Side-chain choices for a minibinder against a halobacterial ester cyclase

How does a helix hold on to a surface that is both oily and charged? This site on an ester cyclase from Halobacteria consists mostly of β-strands, where methionine, leucine and phenylalanine lie among arginines and acidic residues. A binder has to cover the nonpolar side chains while leaving the charged ones with water or a partner. The binder here has 63 residues and meets the site with two helices. Every structure and binding outcome below comes from computational prediction, and none has been measured.

Target sequence: MAETTSDPKGLAEEYAAIWNEQEFSRLSNVVADSFTFTSPTSGTIEGREDFEAYARETVAAFPDFEITVHEMLAGEDLVMAEGTLSGTHEGEFDGISPTHETFEIRDMARFVVEDGKLQEERAFFDRQELFDQLRLLEE

Starting binder sequence: GLSVAEKLFKLLDKELEKGEEEGSEQKKLDALIALHDTLKAVYLNGKVKDPQKAFDNLEAYFN

Folding the sequences together gives this model.
Amino acid sequence: MAETTSDPKGLAEEYAAIWNEQEFSRLSNVVADSFTFTSPTSGTIEGREDFEAYARETVAAFPDFEITVHEMLAGEDLVMAEGTLSGTHEGEFDGISPTHETFEIRDMARFVVEDGKLQEERAFFDRQELFDQLRLLEE
Amino acid sequence: GLSVAEKLFKLLDKELEKGEEEGSEQKKLDALIALHDTLKAVYLNGKVKDPQKAFDNLEAYFN
């Protein structure tokens, strides 16, 4: 009977808030145990626990990591979000010492919703542009 | 020059504006889905390596 943040758009909104507040233990409220996440830098991560570890590693490397949502629209069992990711490279990331550079890139995310939880996220951003902004490109 | 991603996001911005002017959430959602599918094909699946072709395909879809 009670309806709270279980609608598709509400789930994705809370997910973004969890990232911005860096309260990743709350992910169990919004993503399925079997949640999968795919992005240009991570590849595919399967399972909520492994995704939580990835998220904590990300914000450890970029302590001011922020998702700014510009559009979020729900379809049938689908949420599409478009926004901007930003952060400052202040910690070790993938074996690379911090460059102390900032990044700000547009991103797109597709969420699949099932049984009141996010089951899958596929995120896209331009990995080459990210690495260029962080001054990590070899050339 | 603009990166492929910058060009594709600018094309999306134009389509989102059209959907907003028409009052059509469905048109905006369709544009977001189309962009995501294009970016996936170009950057994640490796199916489209030619930046101009990716841009042309999405532009044709929107028109």
């Amino acid at each position: 009977m009670a309806e709270t943040t279980s609608d598709p758009k509400g789930l994705a909104e809370e997910y973004a808030a969890i990232w911005n507040e860096q309260e990743f233990s709350r992910l169990s409220n919004v993503v399925a145990d079997s949640f999968t996440f795919t992005s240009p830098t991570s590849g595919t991560i399967e399972g909520r626990e492994d995704f939580e570890a990835y998220a904590r590693e990300t914000v450890a490397a970029f302590p001011d990591f922020e998702i700014t949502v510009h559009e979020m629209l729900a379809g049938e069992d689908l949420v599409m979000a478009e926004g901007t990711l930003s952060g400052t490279h202040e910690g070790e990331f993938d074996g690379i010492s911090p460059t102390h550079e900032t990044f700000e890139i547009r991103d797109m995310a597709r969420f699949v919703v099932e049984d009141g939880k996010l089951q899958e996220e596929r995120a896209f951003f331009d990995r080459q542009e990210l690495f260029d902004q962080l001054r990590l490109l070899e050339e | 020059g603009l990166s492929v991603a910058e060009k594709l996001f600018k094309l999306l911005d134009k389509e989102l504006e059209k959907g907003e002017e028409e009052g059509s959430e469905q048109k905006k959602l369709d544009a977001l889905i189309a962009l995501h599918d294009t970016l996936k094909a170009v950057y994640l699946n490796g199916k489209v390596k030619d930046p101009q072709k990716a841009f042309d395909n999405l532009e044709a879809y929107f028109n």

Each mutant is made from the parent, meaning the best design so far, and is compared with it. All substitutions are in the binder.

1. What is the predicted binding consequence of F9A? Result: Decline. In the parent, F9 on helix 1 rests against the target's E82, R106 and D107. With alanine there, the binder can no longer be placed reliably on the target. The ring probably supplies a broad surface against these residues that a methyl group cannot match. The parent keeps F9.

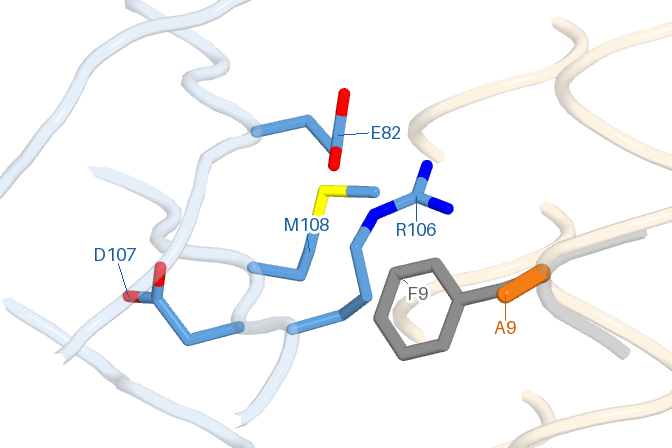
F9A overlaid on the parent's pose, with the old side chain in gray, the new one in orange, and target residues E82, R106, D107 and M108 in blue. The close-ups each come from a single predicted structure, whose polar contacts are dashed; the text goes by what most predictions agree on, which may be fewer bonds.

2. What is the computed verdict on L39A? Result: Favorable, with much stronger predicted binding. This helix 2 position touches the target's F124 as either leucine or alanine, but its neighbors change partners. The binder's F9 gains target M108 and F124, its L12 gains target M108, and its L32 leaves target L73. The smaller side chain may make room for helix 1 to settle against the nonpolar patch. This mutant becomes the parent.

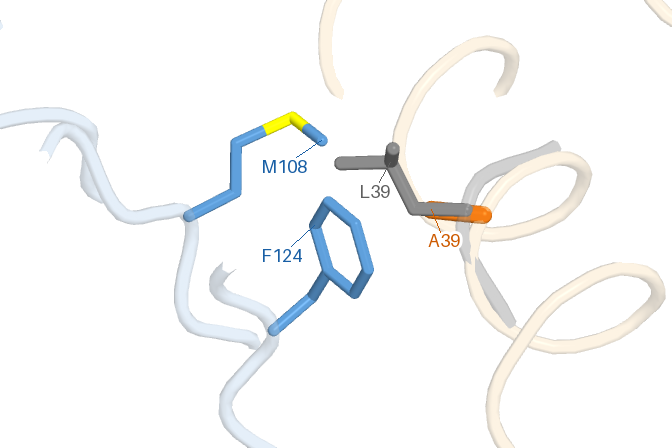
L39A beside target residues M108 and F124.

3. Is A5H expected to weaken or strengthen the binder's grip? Result: It weakens the modelled grip. A5, near the start of helix 1, touches D126 in a target loop. Histidine keeps that contact, adds a hydrogen bond to the same residue's backbone and reaches target F124. These added contacts do not explain the decline. The substitution is dropped.

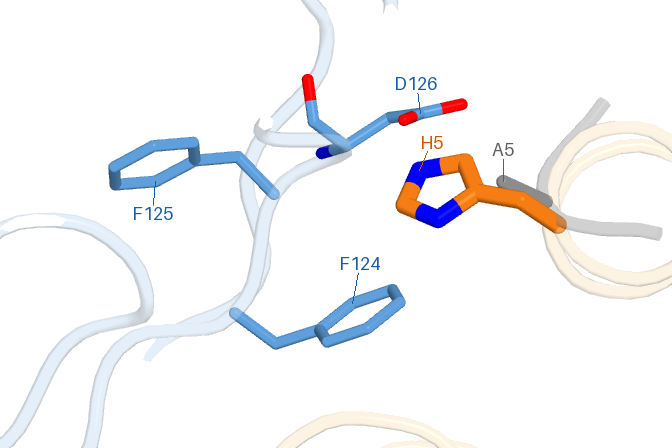
A5H with target residues F124, F125 and D126.

4. What does H36F do to predicted binding? Result: It brings a decline. H36 on helix 2 lies against the target's M80, M108, A109, R110 and R122, and forms a hydrogen bond to the backbone of that last arginine. Phenylalanine touches the same residues but has no polar atom for the bond, which is the likely cost. The binder's K40 also comes near the like-charged target R110, and its I33 loses target L78. Histidine stays.

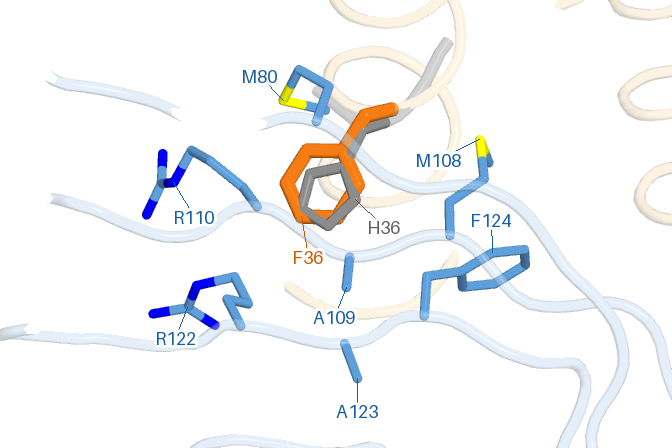
H36F among target residues M80, M108, A109, R110 and R122.

5. What is the verdict on A5P in the model? Result: Favorable, with binding predicted to be far stronger. Proline keeps alanine's contact with target D126 and adds target F124, while the binder's E20 comes near the like-charged target E71. Histidine reaches F124 too, so that contact alone cannot account for the gain. Proline is compact and often suits the first turn of a helix, where it may steady the backbone. The parent now carries A5P+L39A.

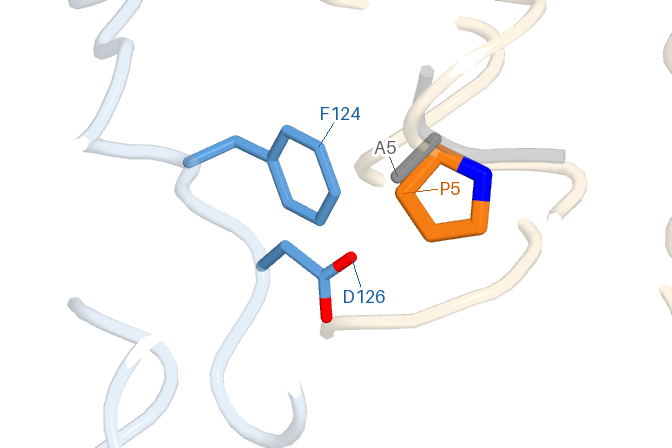
A5P beside target residues F124 and D126.

6. Does L44D tighten or loosen the predicted hold? Result: It loosens it greatly. L44 on helix 2 sits against the target's S39, P40 and R122, whereas aspartate only grazes target T38. A short, charged side chain seems unable to replace leucine's nonpolar packing. A new salt bridge from binder D37 to target R110 does not make up the difference, and the parent keeps L44.

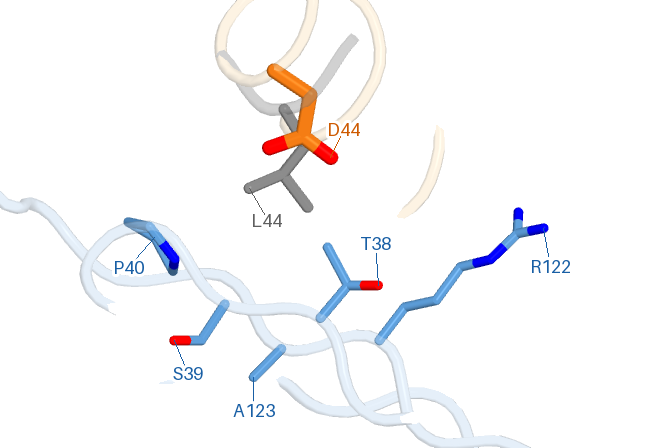
L44D with target residues T38, S39, P40 and R122.

7. In brief, what is the computed binding consequence of I33E? Result: A large decline. I33 on helix 2 covers the target's L78 and M80. Glutamate retains only M80, and the binder's L35 also parts from target M108. The likely penalty comes from putting a carboxylate, which prefers water, against a hydrophobic patch. Isoleucine is retained.

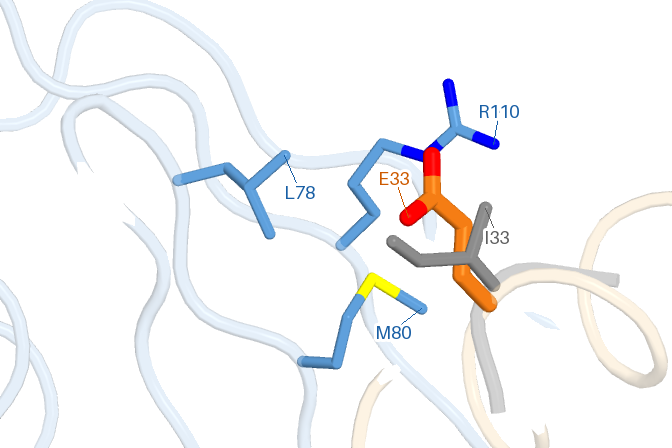
I33E near target residues L78, M80 and R110.

8. How is H36D judged for binding? Result: Unfavorable, with weaker binding expected. Aspartate forms a salt bridge with target R122 and still touches target M80 and R110. However, it gives up histidine's backbone hydrogen bond and its contacts with target M108 and A109. Pairing charges here appears to be worth less than filling the space with a ring that can donate a hydrogen bond. The parent is unchanged.

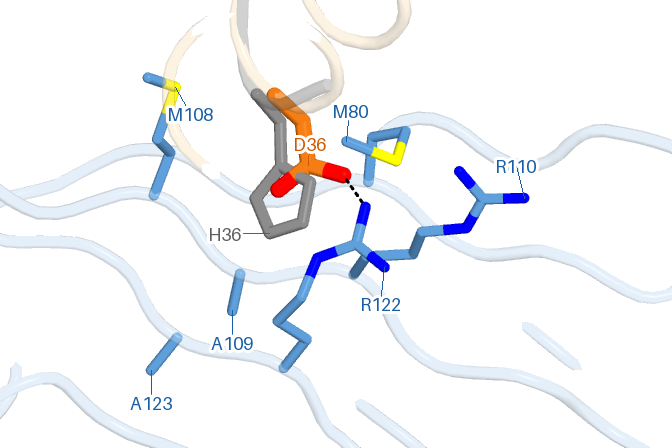
H36D among target residues M80, M108, A109, R110 and R122.

9. Does H36L weaken or strengthen the modelled grip? Result: It weakens it sharply. The prediction gives no dependable arrangement of the complex, so leucine's contacts are unknown. Leucine has neither the flat ring that histidine lays against target M80 and M108 nor a group that can bond to the backbone of target R122. Losing both may be why it fares so poorly. H36 stays.

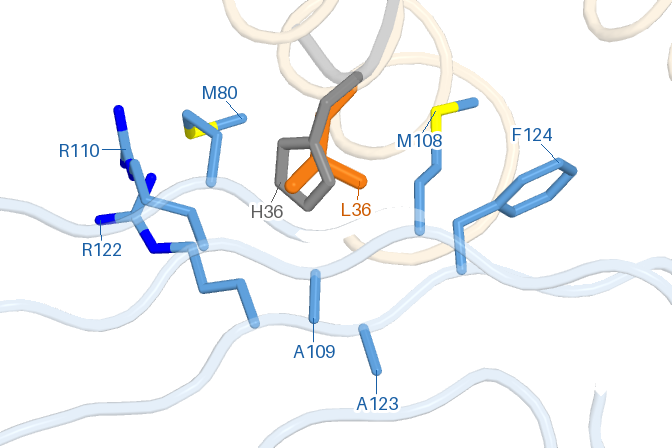
H36L with target residues M80, M108, R110, R122 and F124.

10. What is the expected effect of L12D on binding? Result: A steep decline. In the parent, L12 on helix 1 leans on the target's E82 and M108, but the mutant has no trustworthy docked position. Aspartate removes nonpolar surface and would put a negative charge beside that glutamate, so both lost packing and repulsion are plausible causes. Leucine is kept.

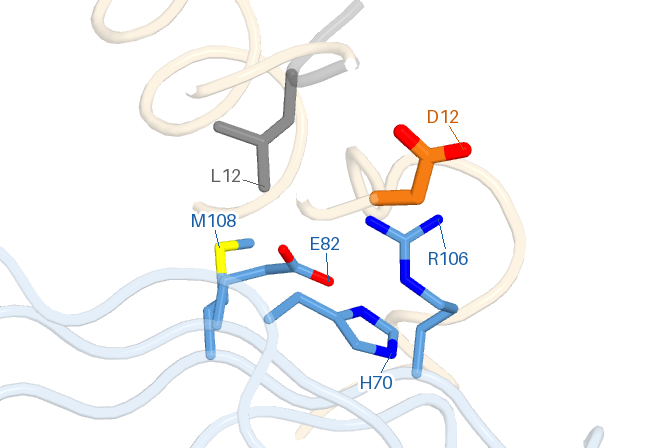
L12D overlaid on the parent's pose, with target residues H70, E82, R106 and M108.

11. What is the binding verdict on K40S? Result: Favorable, with stronger binding predicted. K40 on helix 2 presses against the target's R122, bringing two positive charges together. Serine makes a hydrogen bond to that arginine instead, probably turning a repulsion into an attraction. In addition, binder D37 gains a salt bridge with target R110, and binder L16 meets target E82. The parent becomes A5P+L39A+K40S.

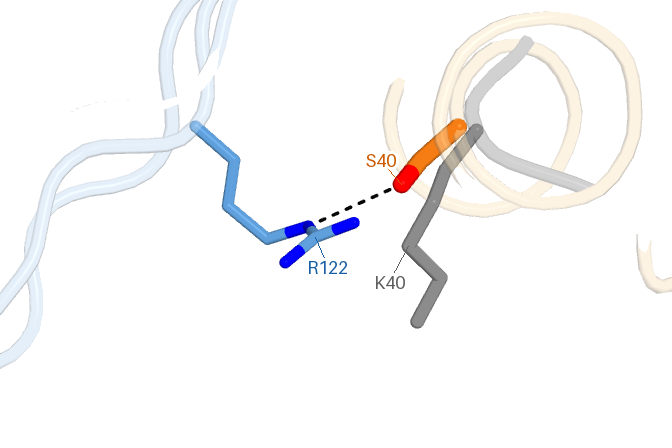
K40S beside target residue R122.

12. Is L12E predicted to tighten or loosen the hold? Result: It loosens the computed hold greatly. The parent's L12 touches target E82, and with glutamate in its place the model cannot settle on a bound position. Glutamate is longer than aspartate, yet the outcome is alike. This suggests that the trouble lies in replacing a nonpolar group with an acid beside another acid, whatever its reach. L12 remains.

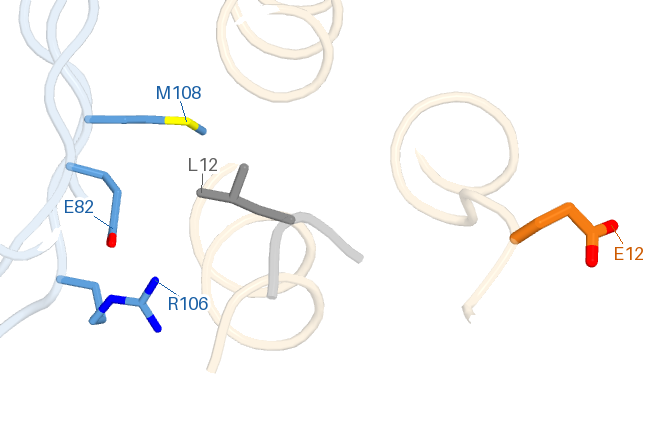
L12E overlaid on the parent's pose, with target residues E82, R106 and M108.

13. What change in predicted binding follows from H36W? Result: Essentially none. Tryptophan preserves histidine's contacts with target M80, M108, A109, R110 and R122, including the backbone hydrogen bond. Both rings can offer an NH group, which supports the idea that this position suits a ring with a donor. Binder I33 loses target L78 and binder D37 loses its bridge to target R110, at no evident net cost. With no clear gain, the parent keeps histidine.

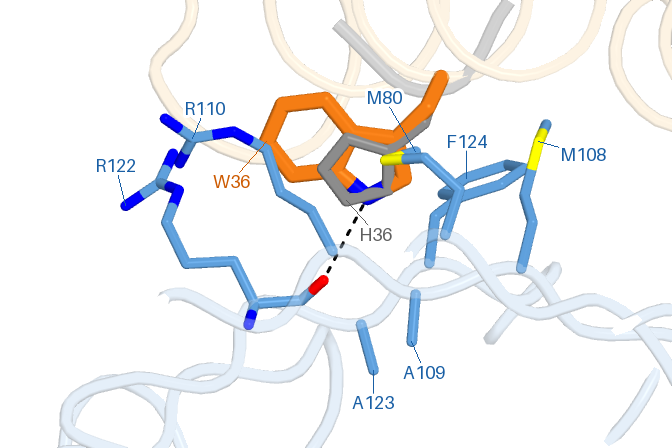
H36W among target residues M80, M108, A109, R110 and R122.

14. What verdict does L35M receive? Result: Indifferent, with no real change in computed binding. Leucine and methionine at this helix 2 position both touch the target's M108, although the mutant loses the contact between binder L16 and target E82. The two nonpolar side chains are similar in size and apparently do the same job. The substitution is not carried forward.

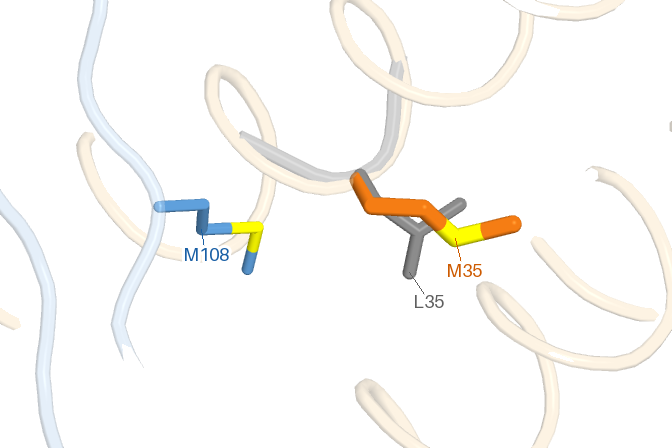
L35M beside target residue M108.

15. Does K28Y weaken or strengthen the expected grip? Result: It weakens it severely. K28 on helix 2 forms a salt bridge with the target's E71 and lies along target L73. With tyrosine, the binder's placement becomes uncertain. Lysine probably suits this spot because it combines a hydrocarbon stem for the leucine with a positive tip for the glutamate, whereas tyrosine is bulky and uncharged. The parent keeps K28.

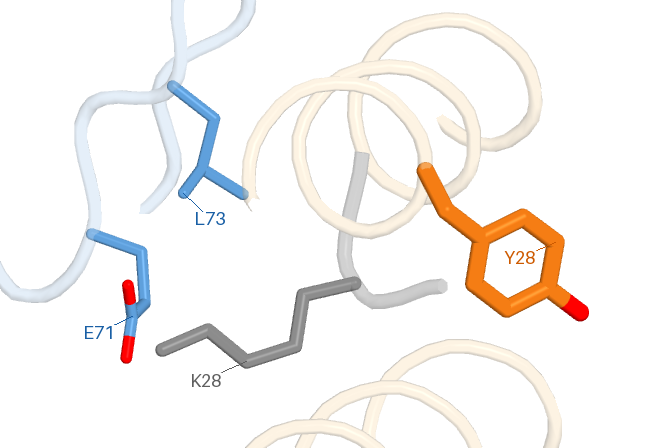
K28Y overlaid on the parent's pose, with target residues E71 and L73.

16. What does L44F mean for modelled binding? Result: Decline. In this parent, L44 touches the target's S39 and P40. Phenylalanine keeps both and extends to target R122 and A123, while the bridge from binder D37 to target R110 disappears. H36W loses that bridge without a decline, so the contacts offer no clear explanation. Leucine stays.

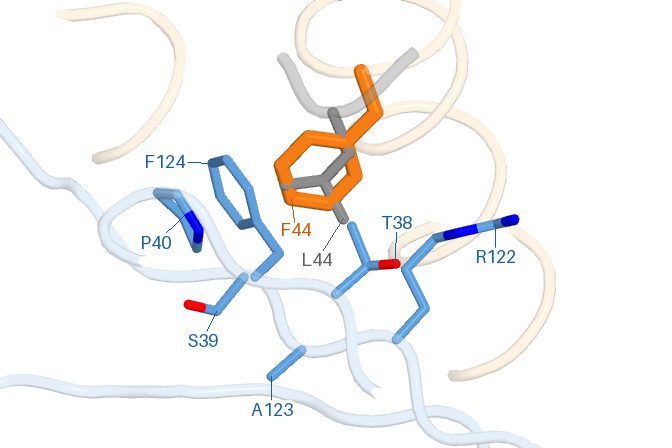
L44F with target residues S39, P40, R122 and A123.

The best design of the series is A5P+L39A+K40S. It is predicted to bind far better than the starting binder, and its interface is modelled with confidence.

Final binder sequence: GLSVPEKLFKLLDKELEKGEEEGSEQKKLDALIALHDTASAVYLNGKVKDPQKAFDNLEAYFN

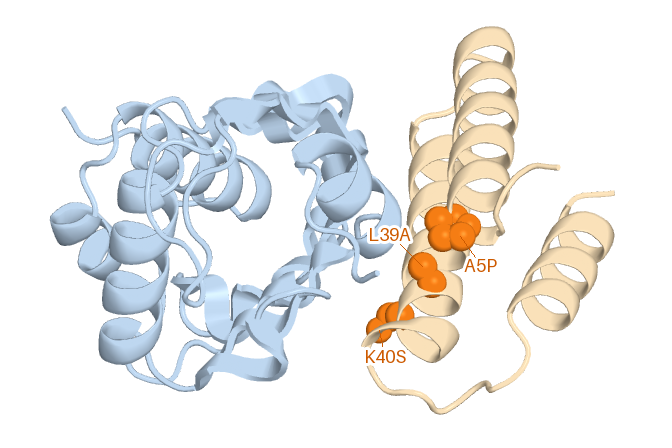
The whole final complex, with the target in pale blue, the binder in pale orange, and the side chains that differ from the start (P5, A39 and S40) as orange spheres.

What does this target want from a binder? The predictions favor a nonpolar face on helix 2, where L29, L32, I33 and L35 together cover the target's L73, L78, M80 and M108. Methionine serves about equally well at binder position 35. Position 36 does best with a ring that can hydrogen bond to the backbone of target R122, either histidine or tryptophan. Around target F124, the favored binder combines a small alanine at 39 and a proline at 5 with the rings of F9 and Y43, although Y43 is never varied here.

Toward the edges, the models prefer a binder lysine at 28 for target E71, a small neutral serine at 40 for target R122, and leucines at 12 and 44. They disfavor acids at binder positions 12, 33, 36 and 44, lysine at 40, and removal of the ring at 9 or the hydrogen bond donor at 36. They also warn against adding bulk just to gain contacts: histidine at 5 and phenylalanine at 44 each touch more of the target, yet both are predicted to bind less well than their parents.